Designing a minibinder for a bacterial DUF3090 family protein

The site on this bacterial DUF3090 family protein posed a mixed chemical problem. A strand offered backbone hydrogen bonds, nonpolar side chains lay on both sides of it, and many of the surrounding residues were acidic. A binder had to cover the oily surfaces without leaving polar groups buried and unpaired. All structures and changes in binding described here were computed by a model, and none was measured.

Target sequence: MAEERDLGPLVHISAEALGQPGQRRFRLRAMNDRSESAVLWLEKEQLIALGEAIETVLKGEGYNYQRLPLDDREPEAVLPLDAFVEMRLAQLSMGLNREKRCIVLIAGDSQDPDAHDAATVMMEFDYRRGYELRGQISAVVAAGRPPCPLCTGPMDPEGHVCVKTNGHHPH

Starting minibinder, 67 residues: NQEIIVFAMELYEDENGKKIMIFKRVVPEVPTENGERTRETILREVKKYLKILRKLAREEFERILRQ

This is the structural model for those sequences.
Amino acid sequence: MAEERDLGPLVHISAEALGQPGQRRFRLRAMNDRSESAVLWLEKEQLIALGEAIETVLKGEGYNYQRLPLDDREPEAVLPLDAFVEMRLAQLSMGLNREKRCIVLIAGDSQDPDAHDAATVMMEFDYRRGYELRGQISAVVAAGRPPCPLCTGPMDPEGHVCVKTNGHHPH
Amino acid sequence: NQEIIVFAMELYEDENGKKIMIFKRVVPEVPTENGERTRETILREVKKYLKILRKLAREEFERILRQ
Repeated sequence: MAEERDLGPLVHISAEALGQPGQRRFRLRAMNDRSESAVLWLEKEQLIALGEAIETVLKGEGYNYQRLPLDDREPEAVLPLDAFVEMRLAQLSMGLNREKRCIVLIAGDSQDPDAHDAATVMMEFDYRRGYELRGQISAVVAAGRPPCPLCTGPMDPEGHVCVKTNGHHPH
Repeated sequence: NQEIIVFAMELYEDENGKKIMIFKRVVPEVPTENGERTRETILREVKKYLKILRKLAREEFERILRQ
């Protein structure tokens, strides 16, 4: 039987890389206000695509990155050791609830959600957490990239925004 | 009506264990029902379009395999 688990609104979501350079594994960690948590293992390319999807959504919603909220929240240092749900992602989907200004994620471990032992987990988080997650994804992916000799920021294979140009990316 | 964005990020594996990721996207409108759009309504619409995107991704994957 396929299993659906709905975590509902999250109080935490983050992206991490673990392991040695060149052999890193990537995961998302999520937790709701009932201490139910999910660990979602994914490929680097899936993580990049998620970050780009979040950025696309937030730009389309007019979320102003220049007005970042003050971060007076201490980082959540400890998540439960035993995940309520743990899976290797085969599928990741994102939706948008514009009225509540939140992002909805649906994750599955099978391309066939009706498969006998397929699992699906659903969750949601506000735009601010989405923006912060996008930034964490960028940082995790950028680890190991050489610094720019002009601004010391990471250099993407396709280029980067350099401080010399006021830090804005050209259109 | 309001728009939602639905992404499908489908990871496939060919006969040799090579991983192939296929990304599909759609921006459908979600009709209001008397002004209410609940989380349940959004989830239902996301799941609906996810089925469509998964079919398209599967078709693209099968086309790649035949090359």

Initially, the binder's first strand paired with the target at L92, while its helix lay across the target's sheet. Each variant was built on the best design so far, the incumbent, and compared with it. Edited residues always belong to the binder.

With E10K, the modelled interface deteriorated. In the first strand, E10 had rested against target Q91. The lysine variant could not be placed reliably, so its contacts offered no explanation, and the starting design stayed.

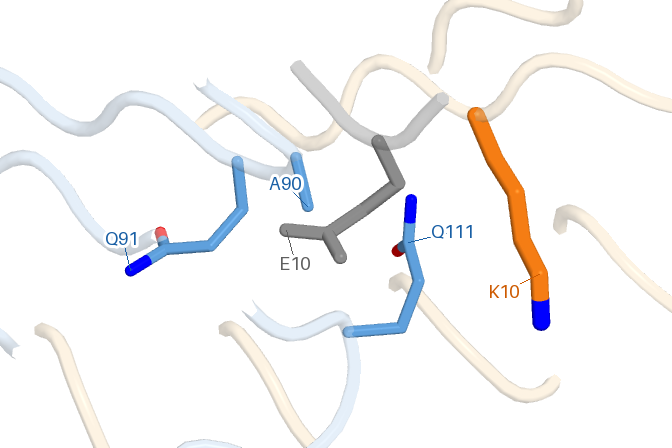
E10K near target A90, Q91 and Q111, with the old side chain gray, the new one orange and target residues blue. Dashes in these pictures mark polar contacts in a single prediction; a bond that most other predictions lack is treated as absent in the text.

F7I improved the modelled interface and gave a new incumbent. In the first strand, phenylalanine had touched target A53 and M94, with a backbone hydrogen bond to S93. Isoleucine instead paired backbone to backbone with target M94, and binder I5 did likewise with target L96. The smaller, beta-branched side chain probably let the two strands pair over a longer stretch.

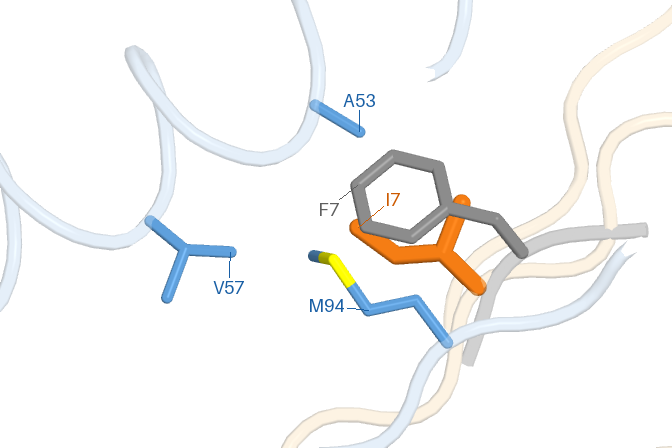
F7I beside target A53, V57 and M94.

R37L left the modelled interface about the same and was not kept. This loop position traded a salt bridge with target E99 for packing on N97 and backbone hydrogen bonds to both, which may have balanced the loss.

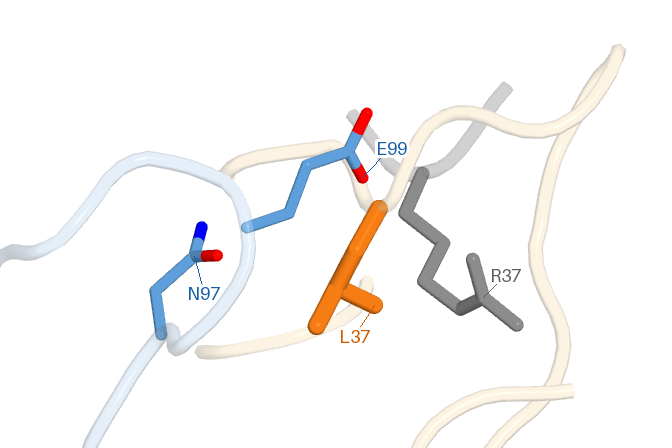
R37L with target N97 and E99.

The modelled interface deteriorated with R54K. Lysine at this helix position preserved the hydrogen bond and packing with target Q91, but binder R58 lost its hydrogen bond to target Q111. Arginine's broader head may have better supported this polar network.

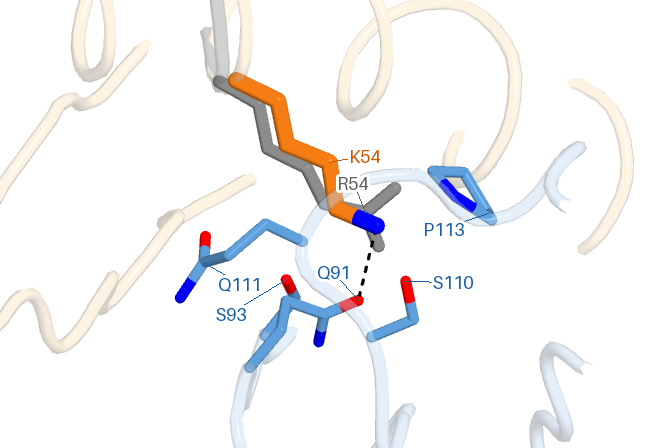
R54K among target Q91, S110, Q111 and P113.

R39K, also in the helix, made the modelled interface deteriorate. Salt bridges to target D6 and E124 survived, yet contacts elsewhere disappeared, including the pairing of binder I5 with target L96. Positive charge alone apparently did not replace arginine.

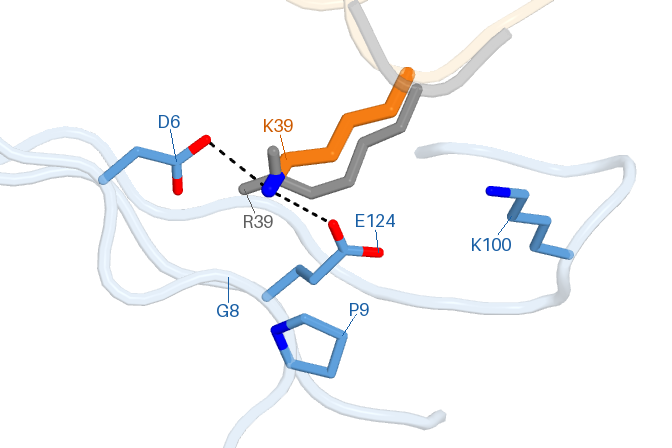
R39K near target D6 and E124.

Under V6T, the modelled interface deteriorated. This first-strand valine had only grazed target M94 and G95, and threonine grazed M94 alone. Binder M9 lost its packing on target S93, but such small changes did not clearly explain the result.

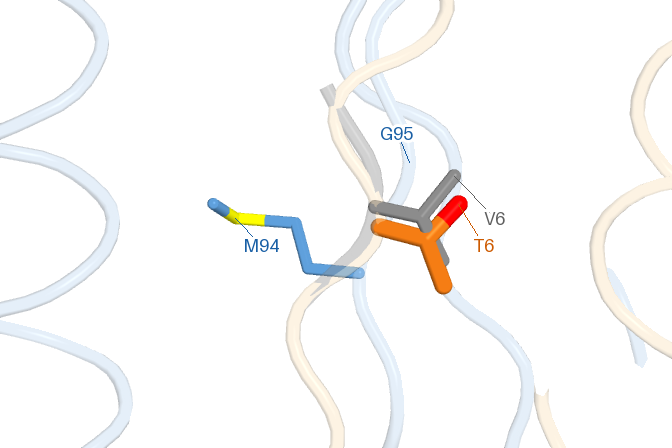
V6T beside target M94 and G95.

I7Y caused the modelled interface to deteriorate. Tyrosine kept the backbone pairing with target M94 and added packing there, while the hydrogen bonds of binder R54 and R58 shifted or vanished. Both aromatic residues tried here trailed isoleucine, suggesting a preference for a compact side chain.

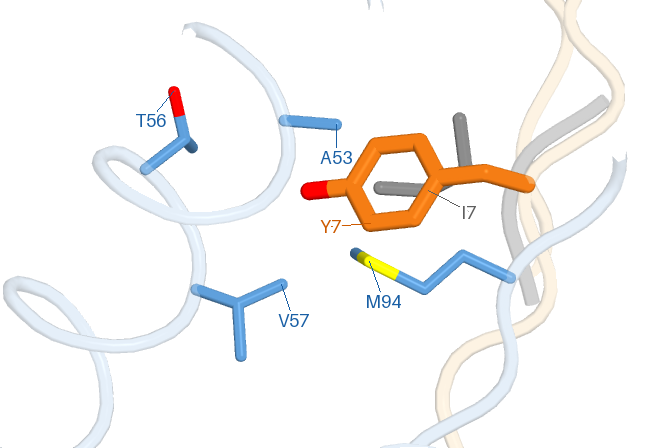
I7Y with target A53, T56, V57 and M94.

When L11F, K19Y and L43H were combined, the modelled interface deteriorated sharply. On the strands, L11 had contacted target E43 and Q46, and K19 target E43 and E45; in the helix, L43 had met target M122. Three new rings may have been hard to accommodate, but no dependable complex emerged and no single edit could be blamed.

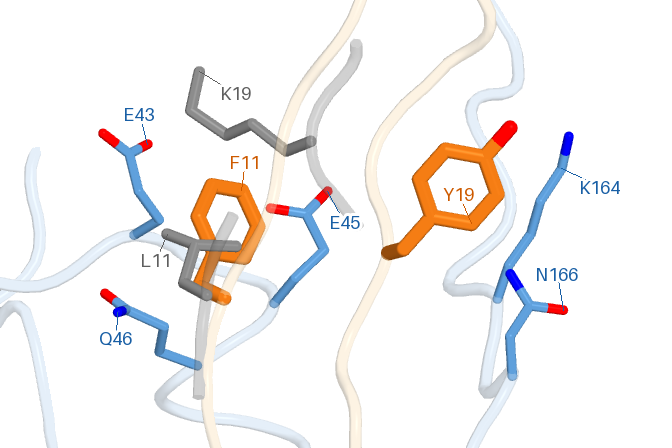
L11F and K19Y near target E43, E45 and Q46.

Y12Q, L50Q and K51I together brought a large deterioration of the modelled interface. Binder Y12 had brushed target Q111, binder L50 had leaned on target S93 and I106, and binder K51 had formed a salt bridge with target D114. Isoleucine cannot make that bridge, though the variant's placement was too uncertain to establish a cause.

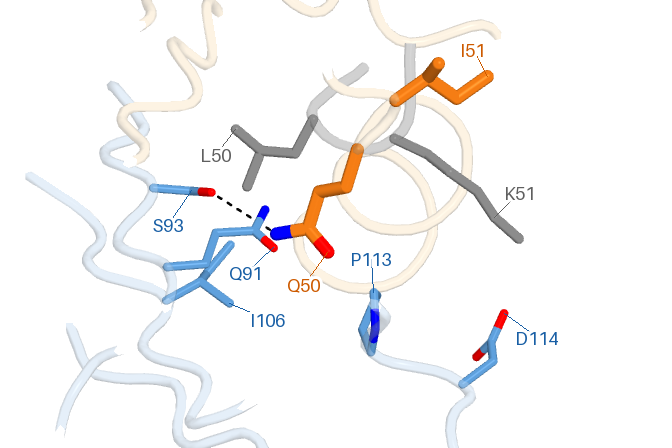
L50Q and K51I with target S93, I106, P113 and D114.

The modelled interface deteriorated with L11H. Histidine retained leucine's contacts with target E43, Q46 and Q111 and added a hydrogen bond to Q46. Farther along the strand, however, binder I5 lost its pairing with target L96. The extra polar contact may not have repaid that loss and the cost of stripping water from histidine.

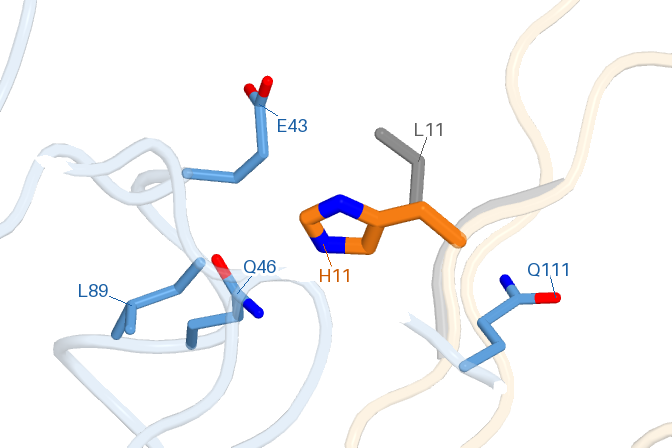
L11H near target E43, Q46 and Q111, with the old binder laid onto the new pose.

A variant carrying V6F, M9Y and F23M saw the modelled interface deteriorate. Binder M9 had nestled among target A49, L50, A53, L92 and S93; tyrosine kept the backbone pairing but packed only against A49. F6 reached target S93, while position 23, in the second strand, lost target A49. Flexible methionine plausibly fitted position 9 better than a rigid ring, although that edit was not isolated.

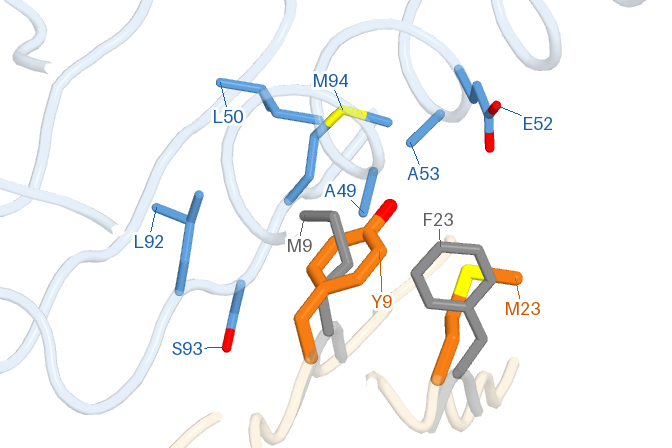
M9Y and F23M among target A49, L50, A53 and L92.

I42R made the modelled interface deteriorate. This helix position still touched target N97, but binder R37 lost its salt bridge to target E99. Another positive charge near binder R37 and R39 may have unsettled the region.

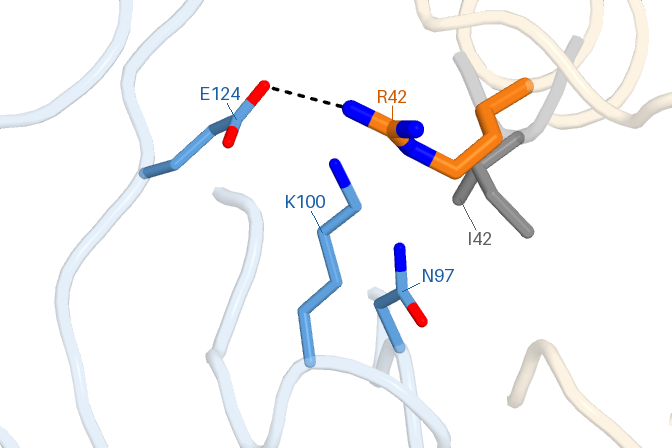
I42R with target N97, K100 and E124.

With I5L, Y12E and R25E, the modelled interface deteriorated greatly. I5 had packed against target V57 and L96, whereas Y12 and R25 had scarcely reached target Q111 and T56, respectively. Added negative charge could have suited the acidic target poorly, but there was no trustworthy pose against which to check that idea.

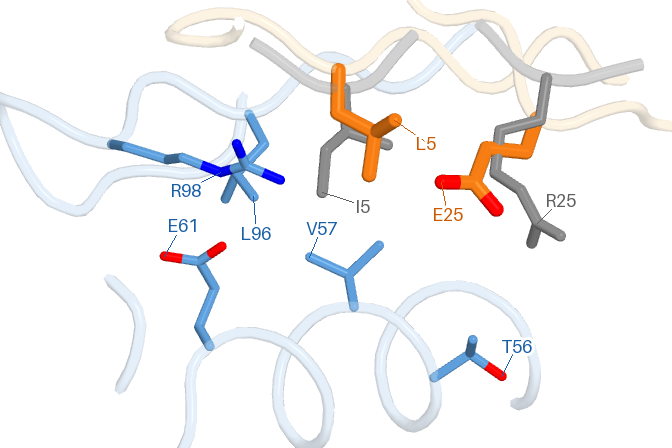
I5L and R25E near target T56, V57, E61 and L96.

After L43M, the modelled interface was essentially unchanged. Methionine kept the contact with target M122 and added V104, while binder R58 lost its hydrogen bond to target Q111. Either nonpolar side chain seemed acceptable, and the incumbent kept leucine.

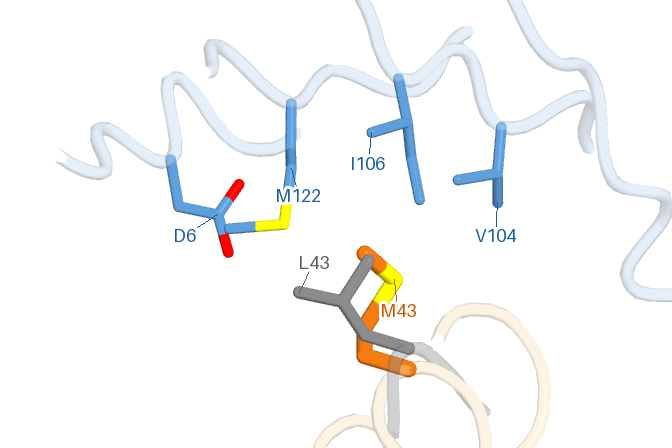
L43M beside target V104, I106 and M122.

Y12R produced a large deterioration in the modelled interface. Tyrosine had made only glancing contact with target Q111, and the arginine variant had no reliable placement, so contacts did not explain the outcome. Every variant that replaced Y12 fared much worse, perhaps because the ring supported the binder's own fold.

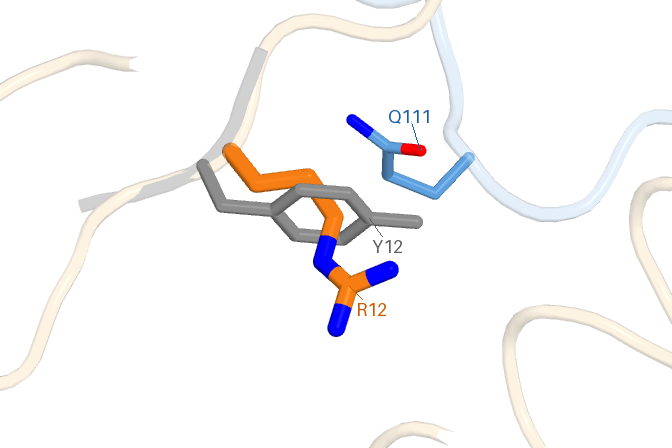
Y12R next to target Q111.

The modelled interface deteriorated when E3Q, M21Q and R39E came together. Loop position 3 lost its salt bridge to target R98, and position 21, in the second strand, loosened against target E45, Q46 and A49. E39 found target K100 but gave up the bridges to D6 and E124, leaving a like charge near E124. Any of these could have contributed.

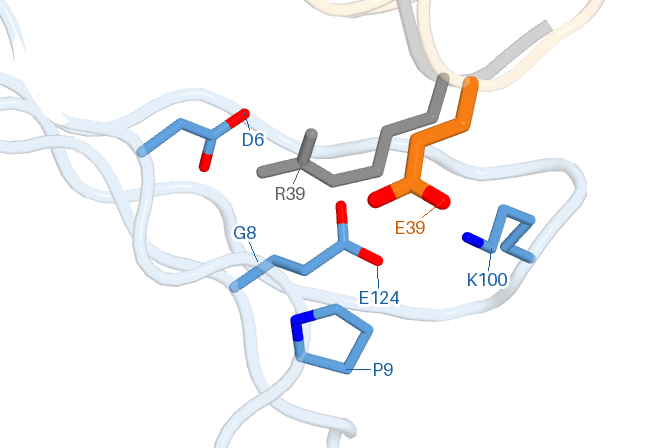
R39E among target D6, K100 and E124.

L50A improved the modelled interface greatly and joined F7I in the incumbent. Leucine had pressed against target S93 and I106, whereas alanine hardly reached S93. Elsewhere, binder K19 gained salt bridges to target E43 and E45, and binder L11 gained packing on target E45. Less bulk beneath the helix may have let the binder settle better, and alanine also favors helices. The earlier glutamine, accompanied by other edits, was no clean test of size.

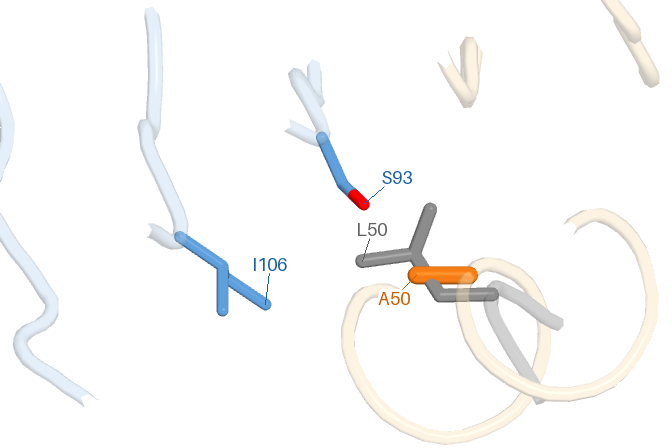
L50A beside target S93 and I106.

With Q2H, F23T and I42F, the modelled interface improved, and all three were kept. Where I42 had touched only target N97, phenylalanine spread across G95, L96, N97 and V104. H2 lost steady contact with target E99, and T23 barely met target A49, while binder I5 and I7 gained packing on target V57 and A53, respectively. The broader contact of F42 was a plausible contributor, but no variant separated the three edits.

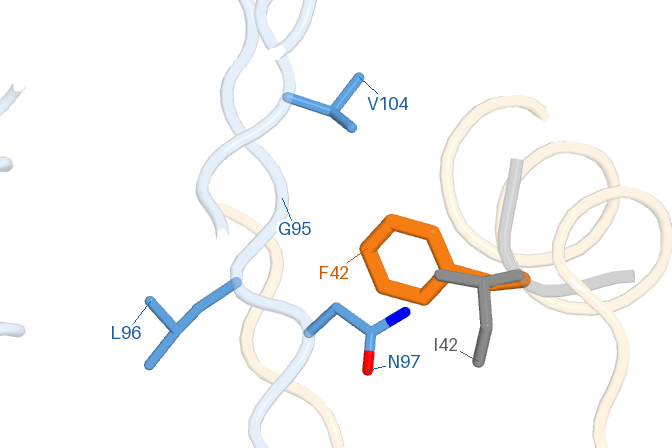
I42F with target G95, L96, N97 and V104.

The best design overall carried Q2H, F7I, F23T, I42F and L50A. Its modelled interface was confidently predicted and greatly improved over the start.

Final sequence: NHEIIVIAMELYEDENGKKIMITKRVVPEVPTENGERTRETFLREVKKYAKILRKLAREEFERILRQ

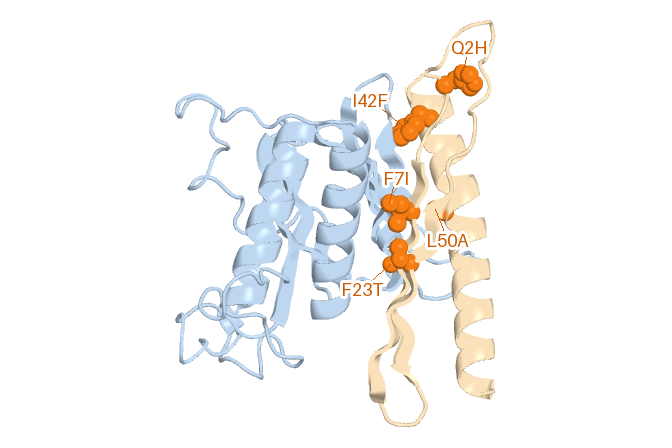
The whole final complex, with the target pale blue, the binder pale orange and side chains that differ from the start as orange spheres.

For this target, the predictions favored a binder strand pairing with target L92, M94 and L96 through nonpolar, nonaromatic residues: M9, I7 and I5. Binder L11 and M21 covered the target helix near Q46, and Y12 was worth keeping despite its modest contact. On the binder helix, they favored small alanine at 50, leucine or methionine at 43 and, on less direct evidence, phenylalanine at 42.

Around that core, the predictions favored basic binder residues: K19 facing target E43, K47 facing E4, and K51 and K55 facing D114. Arginine was preferred to lysine at binder 39, beside target D6 and E124, and at binder 54, beside target Q91. The binder changes to avoid were aromatic rings at 7 and possibly 9, threonine at 6, histidine at 11, and added positive charge at 10, 12 or 42, however acidic the surrounding target surface.